Engineer: What is the target?

Analyst: An IrrE N-terminal-like domain-containing protein from Enterococcus, possibly just one domain of it. The site is a patch of strands and loops, with hydrophobic side chains amid charged ones.

Engineer: Here is the target sequence: MEIVDLIRSLKKKFGTTDPFVLCEYLNIEVKYVDFLDNPRGRYDTILGDKIIFLSNKIKDSNDRFFICGHELGHGILHSDIASYYSLNSHSKSKTEREANQFSSLLIKELYFEDHDQYPSTVNELSSLYGLPEEYFYFLKTEKAEQCSNTDQLNAPLF

And the starting design, an 87-residue minibinder: SDEEEEEYERILGEEAAKDFPNILKEFPEQAEDFIEELEEEFEEEGGGEDEEEEEEFEEFLAEEIEEHARQLGGMLEFIWERVEERL

Predicted starting complex, target first:
Amino acid sequence: MEIVDLIRSLKKKFGTTDPFVLCEYLNIEVKYVDFLDNPRGRYDTILGDKIIFLSNKIKDSNDRFFICGHELGHGILHSDIASYYSLNSHSKSKTEREANQFSSLLIKELYFEDHDQYPSTVNELSSLYGLPEEYFYFLKTEKAEQCSNTDQLNAPLF
Amino acid sequence: SDEEEEEYERILGEEAAKDFPNILKEFPEQAEDFIEELEEEFEEEGGGEDEEEEEEFEEFLAEEIEEHARQLGGMLEFIWERVEERL
């Protein structure tokens, strides 16, 4: 299942792409802790409980949305592979890429949910939801796959 | 009741034992990979020829190791608290 299809399914099933609300529906605990600073988030299964740890430093930051979405991506896409089984460099690089793509697309849909339109610029996603600039290309790749003419190569950020 | 309580504690201890080995293995391996990446980046930039640059890198590396150790300590404390809550 492609990540775009997964996000569409989550929105259909739960009515939202807010990562914190999705965690509630999926029985994933979100806990802010002082021992994390880099990375600022981490997904773990502890004593059978699904937990996303987030740094206390981002508790009041819009960055929490992208970071929570990233860890949620691990919980949904990579939970069948224990984190220690996915530590080889190729598997780790792929799973991190997938989590970043998941969170980027999730955040794009969250913006639509909050504003009834897609953002006019990708900088809105960065400022409101913490989407890093290096992941903007995930939004273009999705649109380019749906586009069949050149006029959309420069316009379809959304 | 005493026998039931002892059985519950044994089961909970077995569950906790599964989490400790994974966490202990995962954090050191992540720290080693991270340190290796930083050392490779430092060498690619021509590092180690300037004594001042080497000292700055060593301080940075020490800070990163300390941060990873703090994360391990926090995770172990969290697991311990959850075991206590279930007892």
């Amino acid at each position: 299942m492609e990540i775009v299809d997964l996000i569409r399914s989550l929105k259909k099933k739960f009515g939202t792409t807010d990562p914190f609300v999705l965690c509630e529906y999926l029985n994933i605990e979100v806990k802010y802790v002082d021992f994390l600073d880099n990375p600022r988030g981490r997904y773990d299964t502890i004593l059978g409980d699904k937990i996303i740890f987030l740094s206390n430093k981002i508790k009041d930051s819009n960055d929490r949305f992208f970071i929570c979405g990233h860890e949620l991506g691990h919980g949904i896409l990579h939970s069948d592979i224990a984190s220690y089984y996915s530590l080889n460099s190729h598997s780790k690089s792929k799973t991190e890429r997938e989590a970043n793509q998941f969170s980027s697309l999730l955040i794009k849909e969250l913006y639509f949910e909050d504003h009834d339109q897609y953002p006019s610029t990708v900088n809105e996603l960065s400022s409101l939801y913490g989407l890093p600039e290096e992941y903007f290309y995930f939004l273009k790749t999705e649109k380019a796959e749906q586009c069949s003419n050149t006029d959309q190569l420069n316009a379809p950020l959304f | 009741s005493d026998e039931e309580e002892e059985e519950y504690e044994r089961i909970l201890g077995e569950e906790a034992a599964k989490d400790f080995p994974n966490i202990l293995k995962e954090f050191p391996e992540q720290a080693e990979d991270f340190i290796e990446e930083l050392e490779e980046e430092f060498e690619e930039e021509g590092g180690g020829e300037d004594e001042e640059e080497e000292e700055e890198f060593e301080e940075f590396l020490a800070e990163e190791i300390e941060e990873h150790a703090r994360q391990l300590g926090g995770m172990l404390e969290f697991i311990w608290e959850r075991v206590e809550e279930r007892l």

How do they meet?

Analyst: Every structure and binding effect here is computed, and none is measured. On binder helix 2, M75, F78 and I79 cover the target's F35, I46, I51 and F53, while R82 and R86 pair with its acidic E29 and D49. On helix 1, D19 hydrogen-bonds to the backbone of target L47, and E26 and F27 meet target R42. This design is our first reference.

Engineer: What does F27Y do to the binder?

Analyst: It is predicted to bind worse. F27 lies against target R42, and the added hydroxyl may be hard to accommodate there. That is a guess, since the candidate has no reliable modelled placement. F27 stays.

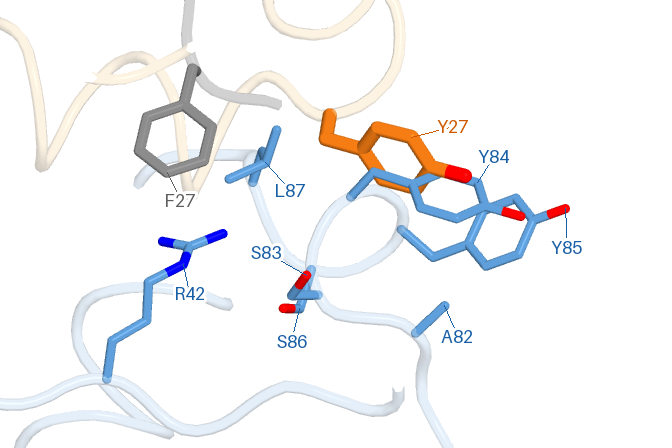
F27Y laid onto the reference pose near target R42 and A82 to L87, with the old side chain gray, the new one orange and target residues blue. Dashes in these pictures mark polar contacts in a single prediction; some don't hold up in repeat predictions, and the text doesn't count them.

Engineer: And R70K, on helix 2?

Analyst: Predicted affinity is about the same. Arginine only grazes target F35, whereas lysine rests against it and hydrogen-bonds to the backbone of target D34. The added contact brings no clear benefit, so R70 stays.

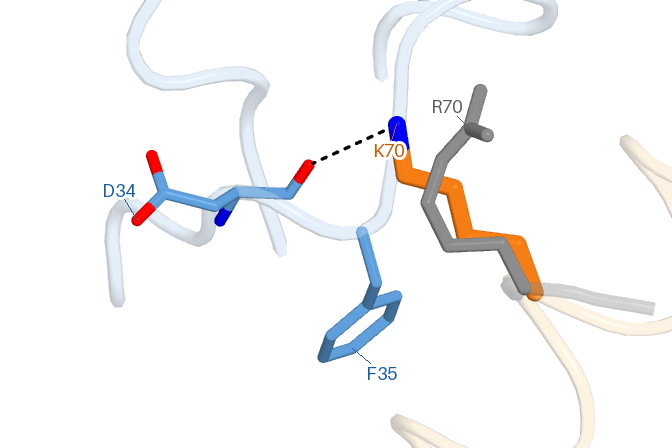
R70K beside target D34 and F35.

Engineer: What about E26I+E64G+R86H?

Analyst: The calculation disfavors it, and we drop it. The mutations remove E26's salt bridge to target R42 and the arginine that pairs with target D49. E64 has no steady contact, but glycine tends to destabilize helices. With no dependable pose, the blame cannot be divided.

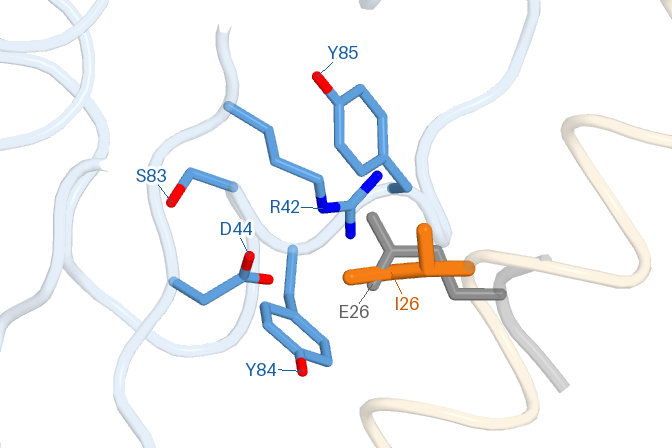
E26I near target R42, D44, S83, Y84 and Y85.

Engineer: How does E54R+R86K fare?

Analyst: It is predicted to be helpful and becomes the reference. Lysine keeps the salt bridge to target D49 and the contact with target L47, though not the backbone hydrogen bond, and binder R82 now touches L47 too. Position 54 has no steady contact either way. Neither mutation can claim the gain alone.

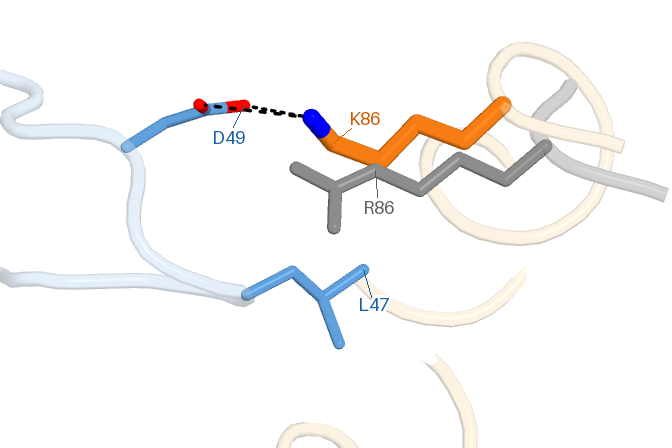
R86K beside target L47 and D49.

Engineer: What happens with E15Q, on helix 1?

Analyst: Predicted affinity is higher, so we carry it forward. Both side chains lie against target L47, and binder I79 now joins them. A neutral amide plausibly suits that hydrophobic neighbor better than a carboxylate.

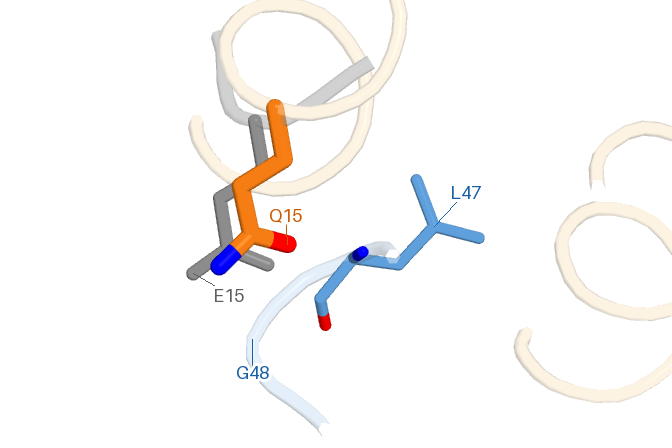
E15Q beside target L47 and G48.

Engineer: And Q30N?

Analyst: This candidate is predicted to bind worse, so Q30 stays. Glutamine brushes target R42, while the shorter asparagine makes no steady contact. Binder F27 also loses R42, and I79 loses target L47. Those indirect losses may matter more than the faint original contact.

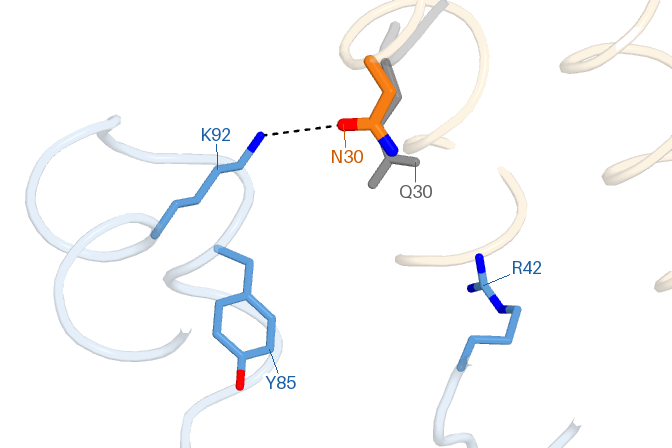
Q30N near target R42, Y85 and K92.

Engineer: What about Q30Y+K86W?

Analyst: Predicted affinity is far lower, and neither is kept. Tryptophan cannot replace lysine's salt bridge to target D49, and tyrosine adds bulk near target R42. Either could be responsible, and the candidate's placement is too uncertain to say.

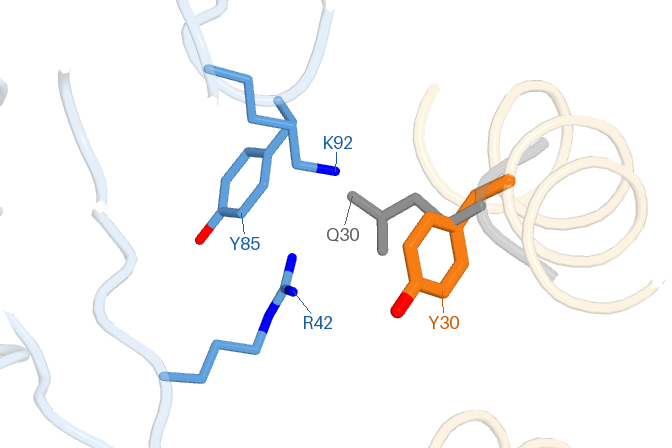
Q30Y laid onto the reference pose near target R42, Y85 and K92.

Engineer: And K86A by itself?

Analyst: It is predicted to be very harmful. Alanine reaches neither target L47 nor D49. Binder E26 also loses its salt bridge to target R42, although Q30 picks up target Y85. I infer that position 86 needs a long, positive side chain, and K86 stays.

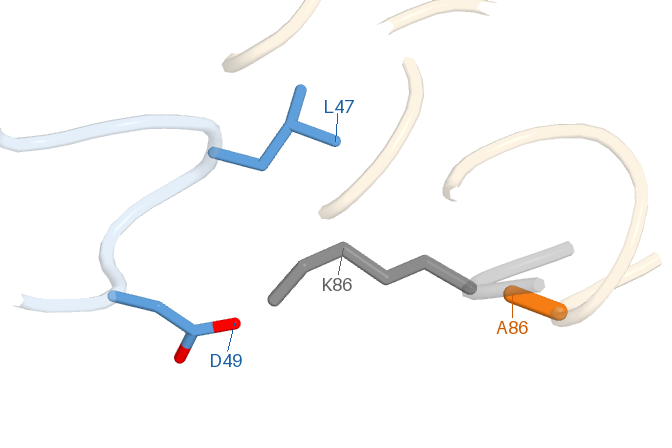
K86A near target L47 and D49.

Engineer: What does D19H do?

Analyst: The calculation strongly disfavors it. Histidine leans on target I46 but gives up aspartate's hydrogen bond to the L47 backbone. Binder L12 loses L47, and E26 and F27 lose target R42. The small acceptor seems to hold helix 1 in place, so we keep it.

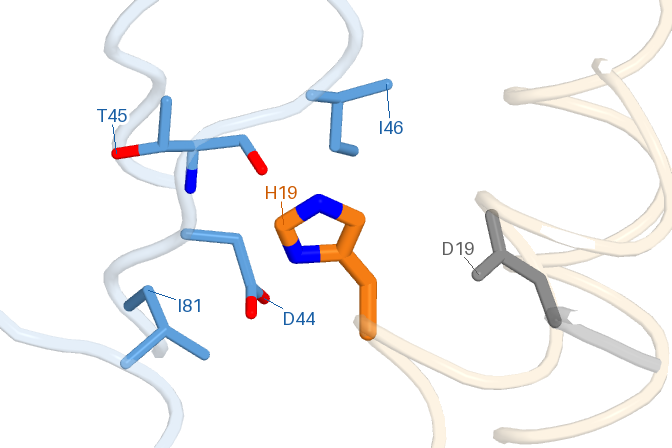
D19H, with the old binder laid onto the new pose, near target D44, T45, I46 and I81.

Engineer: And D19H+E67K?

Analyst: It is predicted to bind far worse, leaving the reference unchanged. Lysine removes a like-charge pairing with target D37 but only skims D37 and N38. Histidine touches target I46 and bonds to the T45 backbone instead of L47's, while binder L12 and I79 lose L47. D19H is the likely cause, given its effect alone.

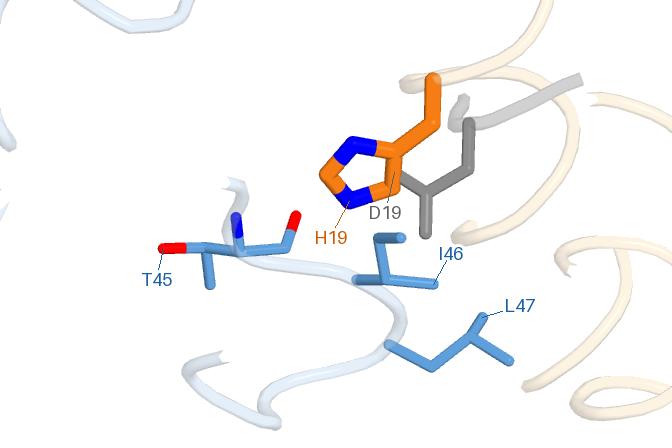
D19H beside target T45, I46 and L47.

Engineer: What about R70K on the current reference?

Analyst: The calculation is indifferent. Lysine sits more fully against target F35 than arginine does, without an evident gain, and is not adopted.

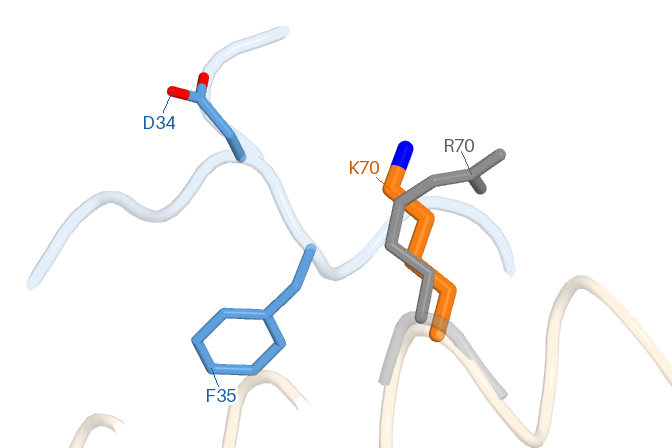
R70K near target D34 and F35.

Engineer: And Q71A, next door?

Analyst: This mutation is favored by the calculation and joins the reference. Glutamine contacts target L36 and hydrogen-bonds to the N38 backbone, whereas alanine only lightly touches F35 and L36. Elsewhere, binder Q30 gains a hydrogen bond to target R42. The local contacts don't explain the gain, though a small, helix-friendly residue may let the binder settle better.

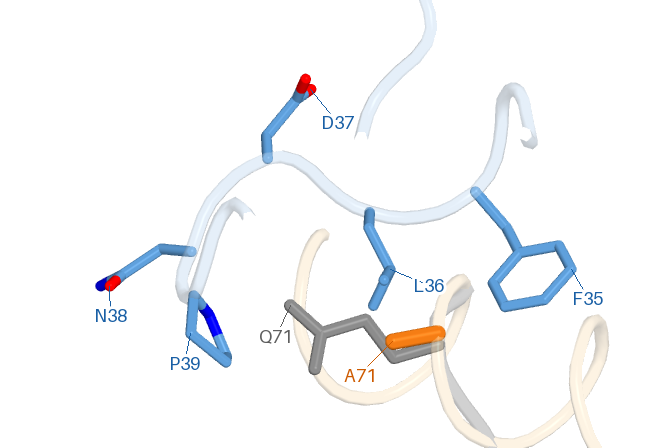
Q71A beside the target loop from F35 to P39.

Engineer: With A71 in place, what does R70K do?

Analyst: It is predicted to be harmless, but no help. Arginine's glancing contacts with target F35 and D37 give way to closer contact with F35 and a bond to the D34 backbone. We retain R70.

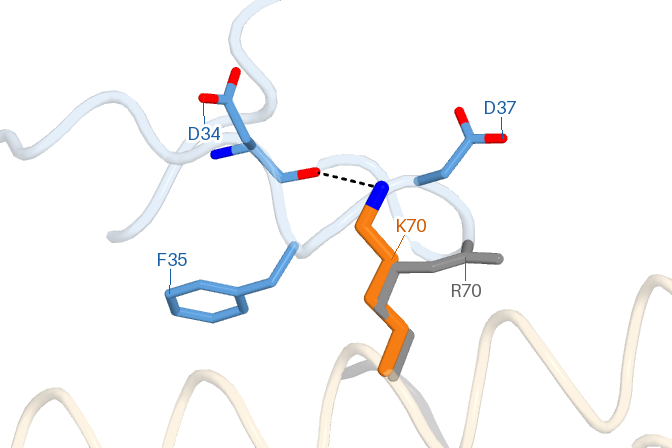
R70K near target D34, F35 and D37.

Engineer: How about N22R+V83L+E84Q?

Analyst: It is predicted to bind better and becomes the reference. N22 has no steady contact, but arginine forms a salt bridge with target D44 and a hydrogen bond to the T45 backbone, despite nearing the positive R42. Leucine, like valine, touches target L47, and position 84 makes no steady contact. Binder R70 also gains a salt bridge to target D37, and K86 a bond to the L47 backbone. R22 is a tempting explanation, but no candidate isolates it.

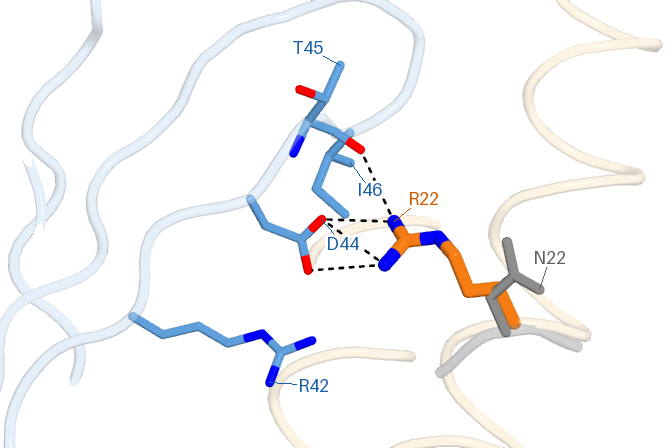
N22R near target R42, D44, T45 and I46.

Engineer: And Q30N in this setting?

Analyst: Predicted affinity hardly moves, and Q30 stays. Asparagine gives up the hydrogen bond to target R42 and just grazes R42 and K92. That bond looks dispensable, and the mutation's earlier cost seems to depend on its surroundings.

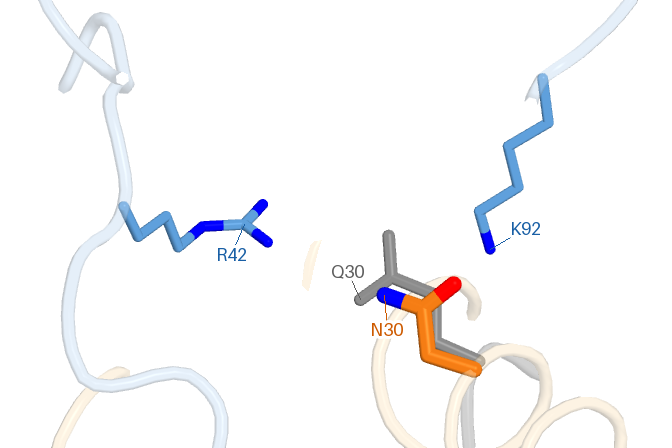
Q30N near target R42 and K92.

Engineer: What does R70K do on this reference?

Analyst: The calculation finds no real difference. Both residues rest on target F35, and lysine trades the D37 salt bridge for a bond to the D34 backbone. The exchange appears even, so R70 remains.

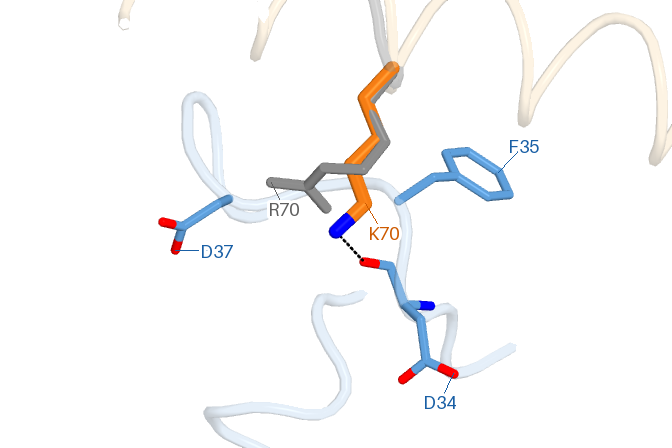
R70K beside target D34, F35 and D37.

Engineer: Which design is best overall?

Analyst: The one carrying E15Q+N22R+E54R+Q71A+V83L+E84Q+R86K. It is predicted to bind far better than the start, with a confidently modelled interface.

Its sequence is: SDEEEEEYERILGEQAAKDFPRILKEFPEQAEDFIEELEEEFEEEGGGEDEEEREEFEEFLAEEIEEHARALGGMLEFIWERLQEKL

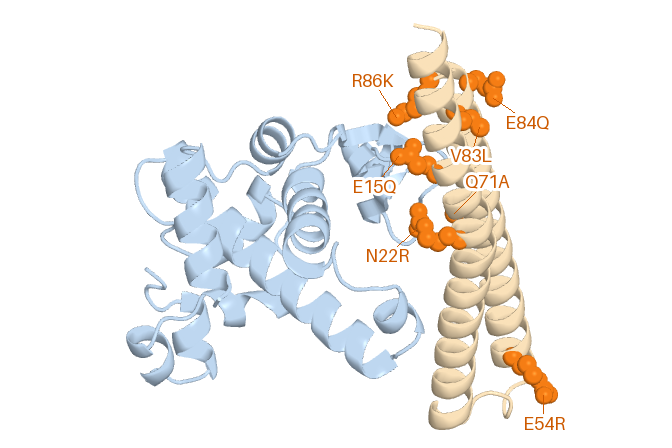
The whole final complex, with the target pale blue, the binder pale orange and side chains that differ from the start as orange spheres.

Engineer: So what does this target want from a binder?

Analyst: The predictions favor a hydrophobic center with matched charges around it. Binder M75, F78 and I79 cover target F35, I46, I51 and F53, though no candidate varies them. Target L47 is surrounded by binder L12, Q15, I79, L83 and the long side chains of R82 and K86, which also pair with target D49.

The strongest predicted preferences are for a long, positive residue at binder position 86 and aspartate at 19, bonding to the target's L47 backbone. The calculation also favors neutral glutamine at 15, phenylalanine at 27 and small alanine at 71. Binder R22 and E26 complement target D44 and R42, though their individual worth is unresolved, and position 70 accepts arginine or lysine.

The predictions argue against histidine at 19, tyrosine at 27 and losing the charge and reach at 86. They also caution against judging a mutation by its added contacts alone, since lysine at 70 gains some to no effect, while alanine at 71 gives some up and is favored.